Mutating a minibinder against adenosylcobinamide kinase

The target is adenosylcobinamide kinase from Bacillota.

Target sequence: MDLIIGGAYQGKLDYARERFHLEAEDLAFYENGYDTTRRCLCYLEQAVYDAVAAGRPFELPPLRADAVVICTDVSCGVVPMERVQRLWREEVGRTVCALARRADSVTRVFCGLSLRLK

Starting binder, the first template: SKFEKAMDNLEDLYEKASSGELTDEEKEFLLQSLRELEELVEAGKFGFSDEEVRIIVRKIRRVLEELER

Computed backbone of the complex, before any changes:
């Protein structure tokens, strides 16, 4: 499994598509769940938000051995006052850490640039 | 080239910031990311030449200024 992280609008999806040769049919976007038969799970933070907002524990979906996971790093220096936003950022952070430990690679994307972390 | 990709992405962000289409939350995330990017570029993490570093850092600062407007 390969993990791609970075801020919003940093070109994570374009990077992942180019590096892993992903076509549109390889991409799963969160719409009340993921199609986990697709290789690339896009914007995992949206699934985390749905669980947190519903008061449910977030559970990682089943991942293919060759999965590519794209997750926006929603951690920032300013802690939001709203409880759901705060819990969401914390849960995304925990999820990214758990994924990073099991990933074959971790890459952070900045404005179309990439930095291999693992 | 990765320099051209970075400059294109920064120009897109500048346009989004200027158009007013970004939420305050999106601006906050971008500010943090771009400040970190500036530090990494200056530290040589992407292997740009001195001239390329100067050009990219100037562009990053223009985007930061627009986001803070």
């Amino acid at each position: 499994m390969d993990l791609i992280i970075g801020g919003a609008y940093q070109g994570k999806l374009d990077y992942a598509r180019e590096r892993f040769h992903l076509e549109a049919e390889d991409l799963a976007f969160y719409e009340n769940g993921y199609d986990t038969t697709r290789r690339c799970l896009c914007y995992l933070e949206q699934a985390v938000y749905d669980a947190v907002a519903a008061g449910r524990p977030f559970e990682l979906p089943p991942l293919r051995a060759d999965a590519v996971v794209i997750c926006t790093d929603v951690s920032c220096g300013v802690v939001p006052m709203e409880r759901v936003q705060r819990l969401w950022r914390e849960e995304v952070g925990r999820t990214v850490c758990a994924l990073a430990r099991r990933a074959d690679s971790v890459t952070r994307v900045f404005c179309g640039l990439s930095l291999r972390l693992k | 080239s990765k320099f051209e990709k970075a400059m294109d992405n920064l120009e897109d962000l500048y346009e989004k910031a200027s158009s007013g289409e970004l939420t305050d939350e999106e601006k906050e995330f971008l500010l943090q990311s771009l400040r970190e990017l500036e530090e990494l570029v200056e530290a040589g993490k992407f292997g740009f030449s001195d001239e390329e570093v100067r050009i990219i850092v100037r562009k990053i600062r223009r985007v930061l200024e627009e986001l803070e407007r």

All structures here are models of the binder with its target, and all binding outcomes are predicted from them, not measured.

What do L10->I, F29->D and F46->V do together? They are predicted to impair binding, so the template stays. Originally, L10 meets target C111, F29 meets target V74, C76 and R89, and F46 meets target L113. The mutant cannot be placed reliably, so the loss of two aromatic rings is only a possible cause.

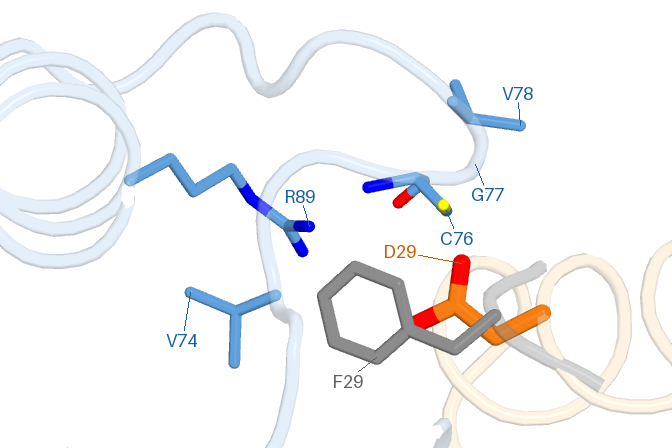
F29->D, with the old side chain gray, the new one orange, and target V74, C76 and R89 blue. In every panel, a dashed line is a polar contact in that particular model; the text goes by what most predictions agree on, which may be fewer bonds.

How do S33->W, L34->M and L37->K fare in the second helix? Predicted binding is about the same, and they are dropped. Tryptophan spreads over target G6, G7, Q10, C76, R108 and F110, far beyond serine's reach, and methionine finds target F110. Lysine, however, brings a like charge near target R108, whose salt bridge with binder E36 disappears. These effects may cancel.

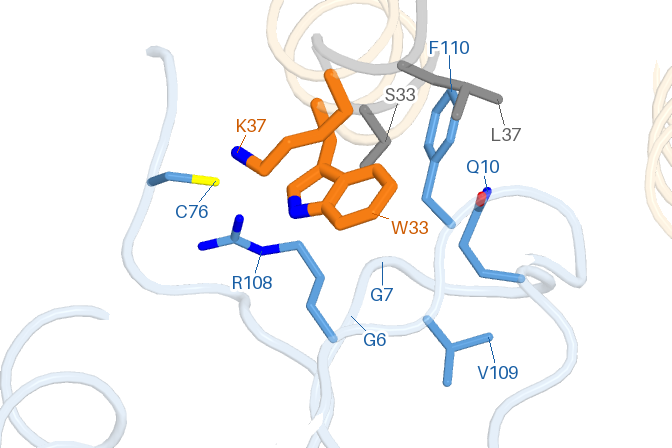
S33->W and L37->K beside target G7, Q10, R108 and F110.

What about L30->F alone? This mutant underperforms in silico. Leucine only grazes target A8 and Q10, whereas phenylalanine leans on target Y9. That tyrosine loses its contact with binder K16 and its hydrogen bond with binder E26, suggesting that the ring disturbs a useful arrangement.

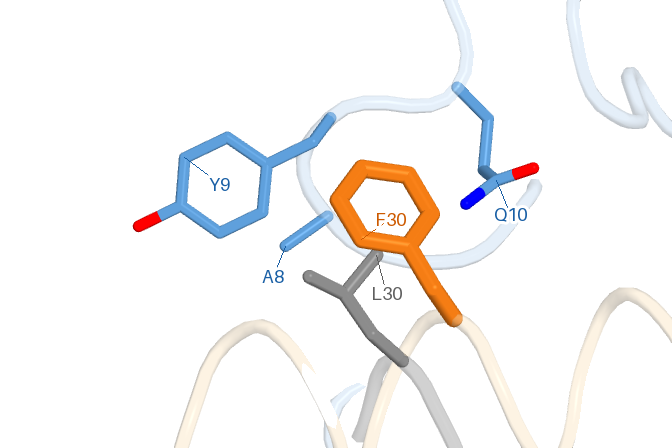
L30->F with target A8, Y9 and Q10.

What follows from K5->Y, L13->M and L34->V? The result is a predicted loss, with no dependable model of the complex. Tyrosine cannot reproduce K5's salt bridge to target E18, but the two leucines, which only skim the target, change too, so the cause stays open.

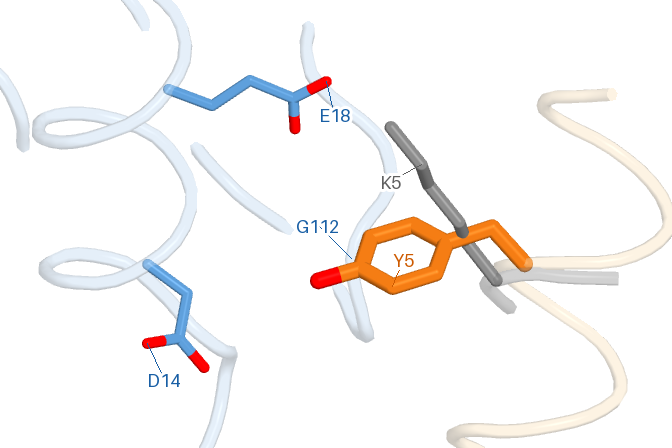
K5->Y near target D14, E18 and G112.

Does E25->Q make a difference? It is predicted to improve binding, and this mutant becomes the template. The second-helix glutamate had a salt bridge to target R89, while neutral glutamine just brushes target Q85, W88 and R89. Elsewhere, binder K5 reaches target G112 and binder L40 reaches target L115. The contacts at position 25 do not themselves explain the gain.

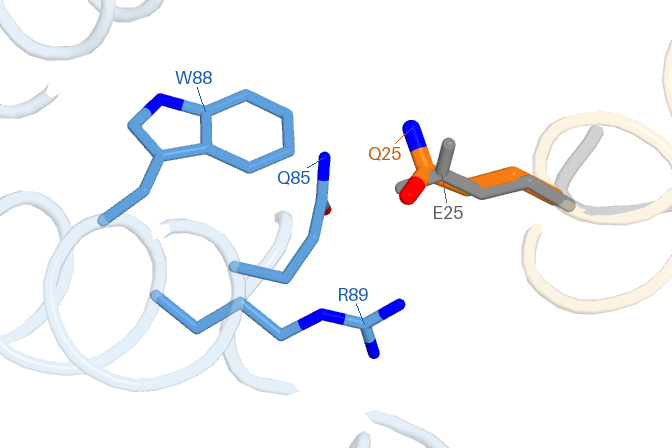
E25->Q facing target Q85, W88 and R89.

How does this template respond to K16->W, Q25->Y and E26->I? It suffers a large predicted loss, and the mutations are discarded. K16 and E26 both rest against target Y9, and isoleucine cannot supply E26's hydrogen bond to it. Disruption there is plausible, though the mutant's placement is too uncertain to tell.

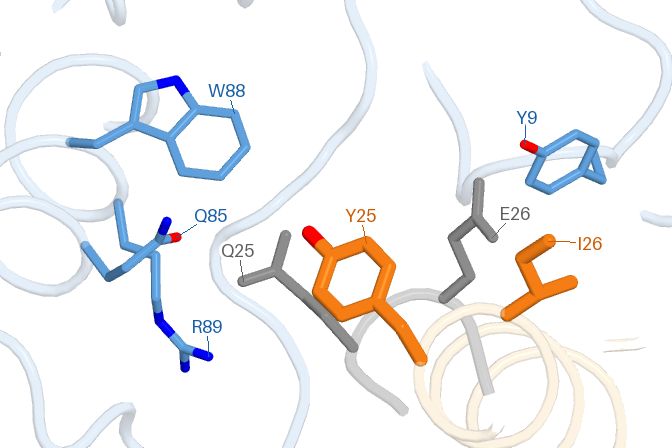
Q25->Y and E26->I with target Y9, W88 and R89.

And L22->R, E26->R and E28->I? These are predicted to diminish binding sharply, again without a trustworthy placement. In the template, L22 and E26 contact target Y9, and E28 contacts target V78. Swapping out two acids and adding two arginines may suit the neighborhood of target R89 poorly.

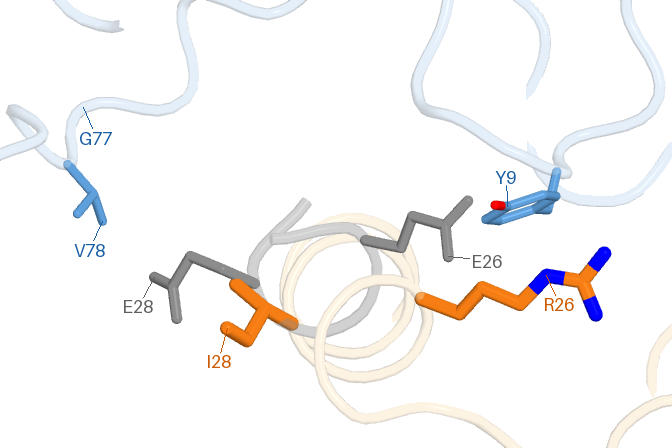
E28->I and E26->R with target Y9, G77 and V78.

What does L13->V do in the first helix? It brings a predicted loss. Leucine now lies against target Y9, which the shorter valine hardly reaches. Length seems to matter here, since new contacts from binder Q25 and Q32 to target W88 and C76 do not compensate.

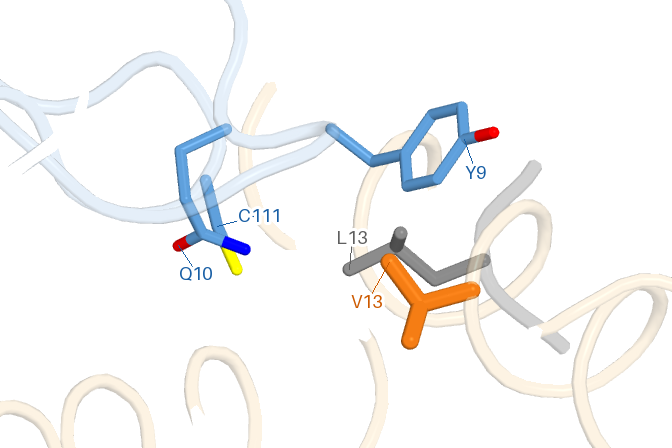
L13->V beside target Y9, Q10 and C111.

What happens when K2->E reverses a charge near the binder's N-terminus? The mutant underperforms the template in silico. Either side chain touches target L113, but binder K5 loses target G112 and binder L40 loses target L115, so the cost may be indirect.

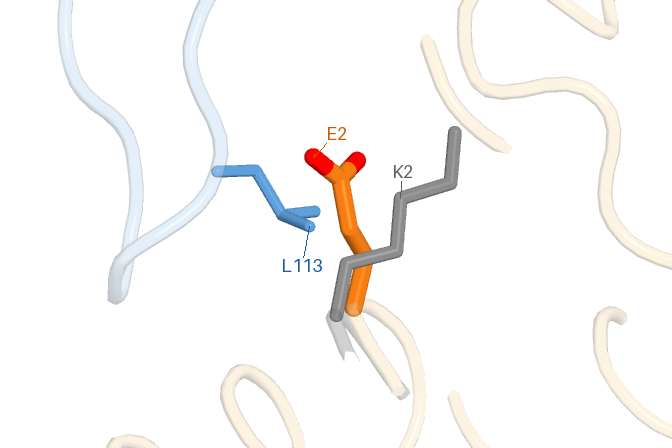
K2->E next to target L113.

How does L37->F fare in the second helix? It is predicted to boost binding greatly and enters the template. Phenylalanine keeps leucine's contacts with target F110 and C111 and extends to target L113, probably covering this hydrophobic patch more fully. Binder N9 also gains a hydrogen bond to the backbone of target C111, and binder Q25 gains one to target Q85.

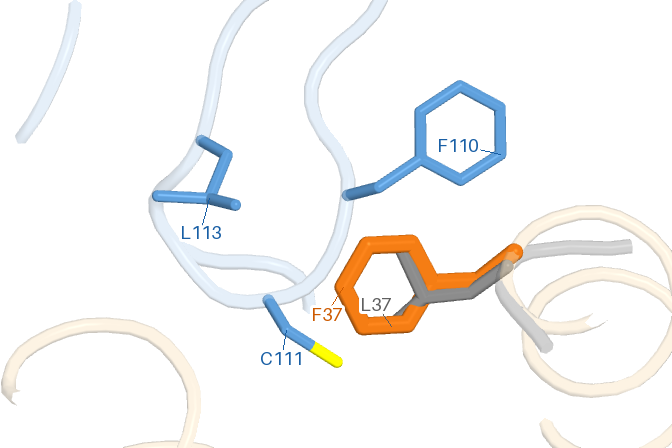
L37->F with target F110, C111 and L113.

What is the effect of A6->E in the first helix? The predicted loss is large. Alanine sits against target L113. Glutamate touches target C111 as well, but binder K5 loses target G112 and L113. A longer, charged side chain probably fits badly against this nonpolar surface.

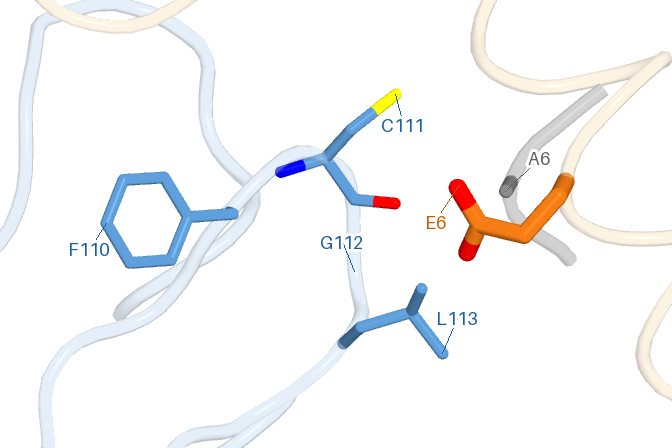
A6->E beside target C111, G112 and L113.

What comes of E26->W? Predicted binding hardly moves, and E26 stays. Tryptophan gives up the hydrogen bond to target Y9 but lies across target A8, Y9 and W88. Broader packing may make up for the polar bond.

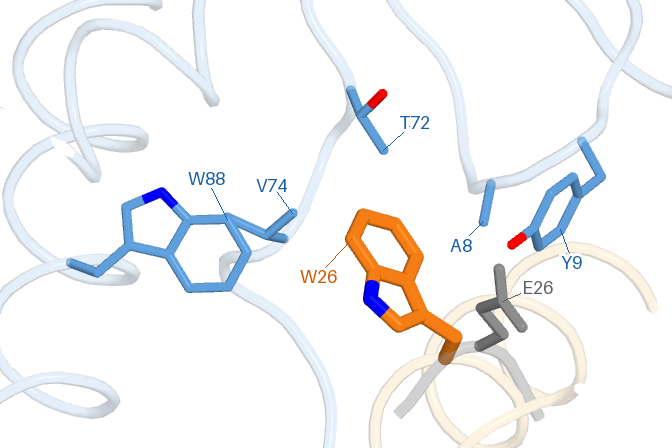
E26->W among target A8, Y9 and W88.

How do K5->R, F29->D and S33->E perform together? The mutant outperforms the template in silico and replaces it. Arginine keeps the salt bridge to target E18. Aspartate trades phenylalanine's packing against target V74, W88 and R89 for a salt bridge to that arginine. Glutamate retains serine's hydrogen bond to the backbone of target G7, adding contact with target F110 and a salt bridge to target R108. Charge pairing is a likely reason, but no mutation is isolated. F29->D also appeared in an earlier predicted loss, so its value may depend on its neighbors.

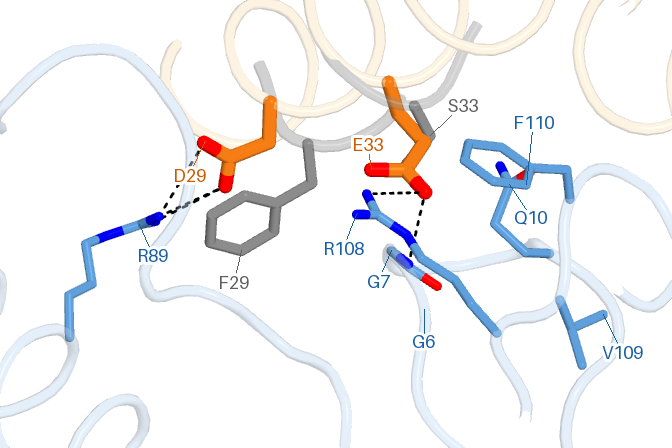
S33->E and F29->D with target G7, R89, R108 and F110.

What about K2->T, L22->H and L34->F? They are predicted to impair binding severely. Threonine nearly loses lysine's contact with target L113, and histidine in the loop gives up leucine's contact with target Y9, which also stops packing against binder E26. Phenylalanine's closer contact with target C111 apparently cannot offset this.

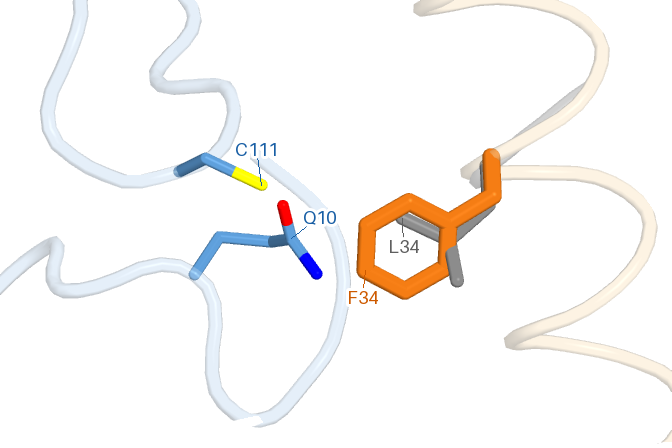
L34->F near target Q10 and C111.

Does E36->L shift the prediction? It stays essentially level, and E36 is retained. Leucine still touches target F110 but cannot form a salt bridge with target R108. That bridge may be dispensable because binder E33 pairs with the same arginine.

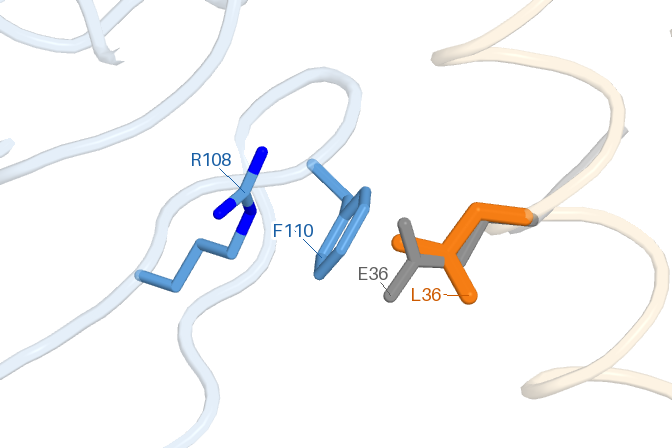
E36->L beside target R108 and F110.

Where do R5->K, E11->A and Q32->V lead? They roughly tie with the template in silico and are not kept. Lysine, like arginine, pairs with target E18. Position 11 makes no lasting target contact in either form, and position 32 only skims target V78 and its neighbors.

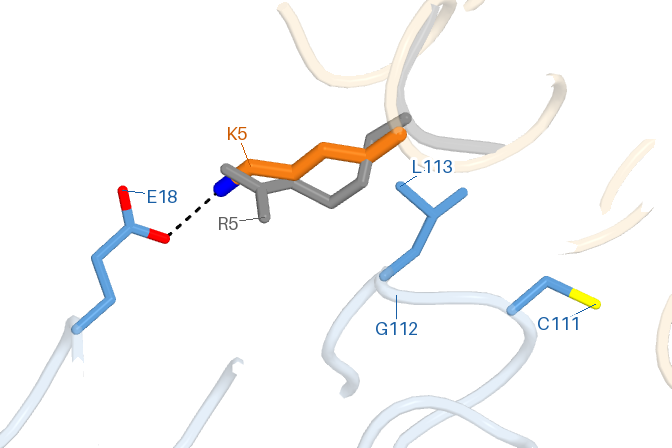
R5->K with target E18 and G112.

What do N9->Y, Q25->E and E39->R bring? There is no clear predicted change, so the template stands. Tyrosine keeps asparagine's contact with target C111, adds target Q10, G11 and G112, and hydrogen bonds to target D14. E25 regains its salt bridge to target R89, and position 39 stays off the interface. Binder E36 loses its bridge to target R108, but the contacts do not clearly explain the tie.

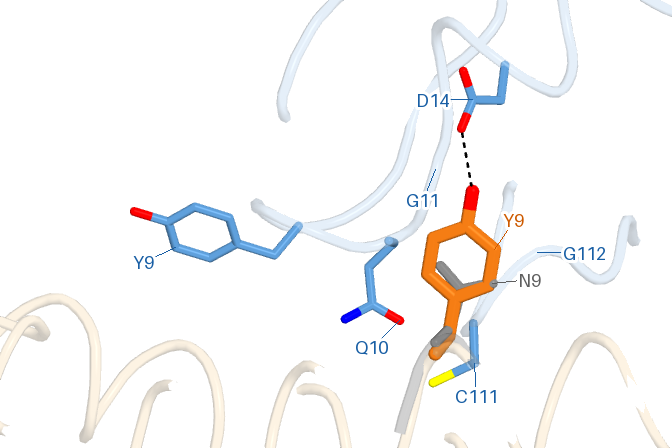
N9->Y among target Q10, D14, C111 and G112.

The best design overall carries K5->R, E25->Q, F29->D, S33->E and L37->F. It far outperforms the start in silico, and its interface is modeled with confidence.

Final binder: SKFERAMDNLEDLYEKASSGELTDQEKEDLLQELREFEELVEAGKFGFSDEEVRIIVRKIRRVLEELER

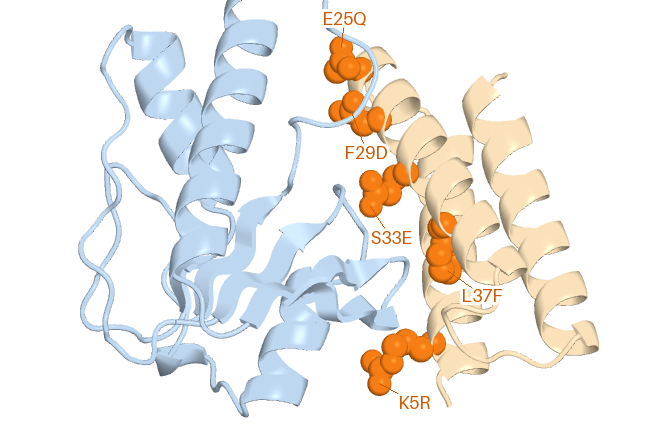
The final complex, with the target pale blue, the binder pale orange and the mutated side chains as orange spheres.

So what does this target want from a binder? The predictions favor hydrophobic cover for target F110, C111 and L113, above all from phenylalanine at binder position 37, alongside a small alanine at 6 and the nonpolar L10, L40, F46 and F48. Around target Y9, they favor keeping binder L13 and probably K16 and L22, with either glutamate or tryptophan at 26. They also favor, as a set, a positive residue at binder position 5 facing target E18 and acids at 29 and 33 facing target R89 and R108. Glutamine is preferred to glutamate at binder position 25 when changed alone, and 36 tolerates leucine.

The predictions argue against glutamate at binder positions 2 and 6, valine at 13 and phenylalanine at 30, and against replacing several of the binder residues around target Y9 at once.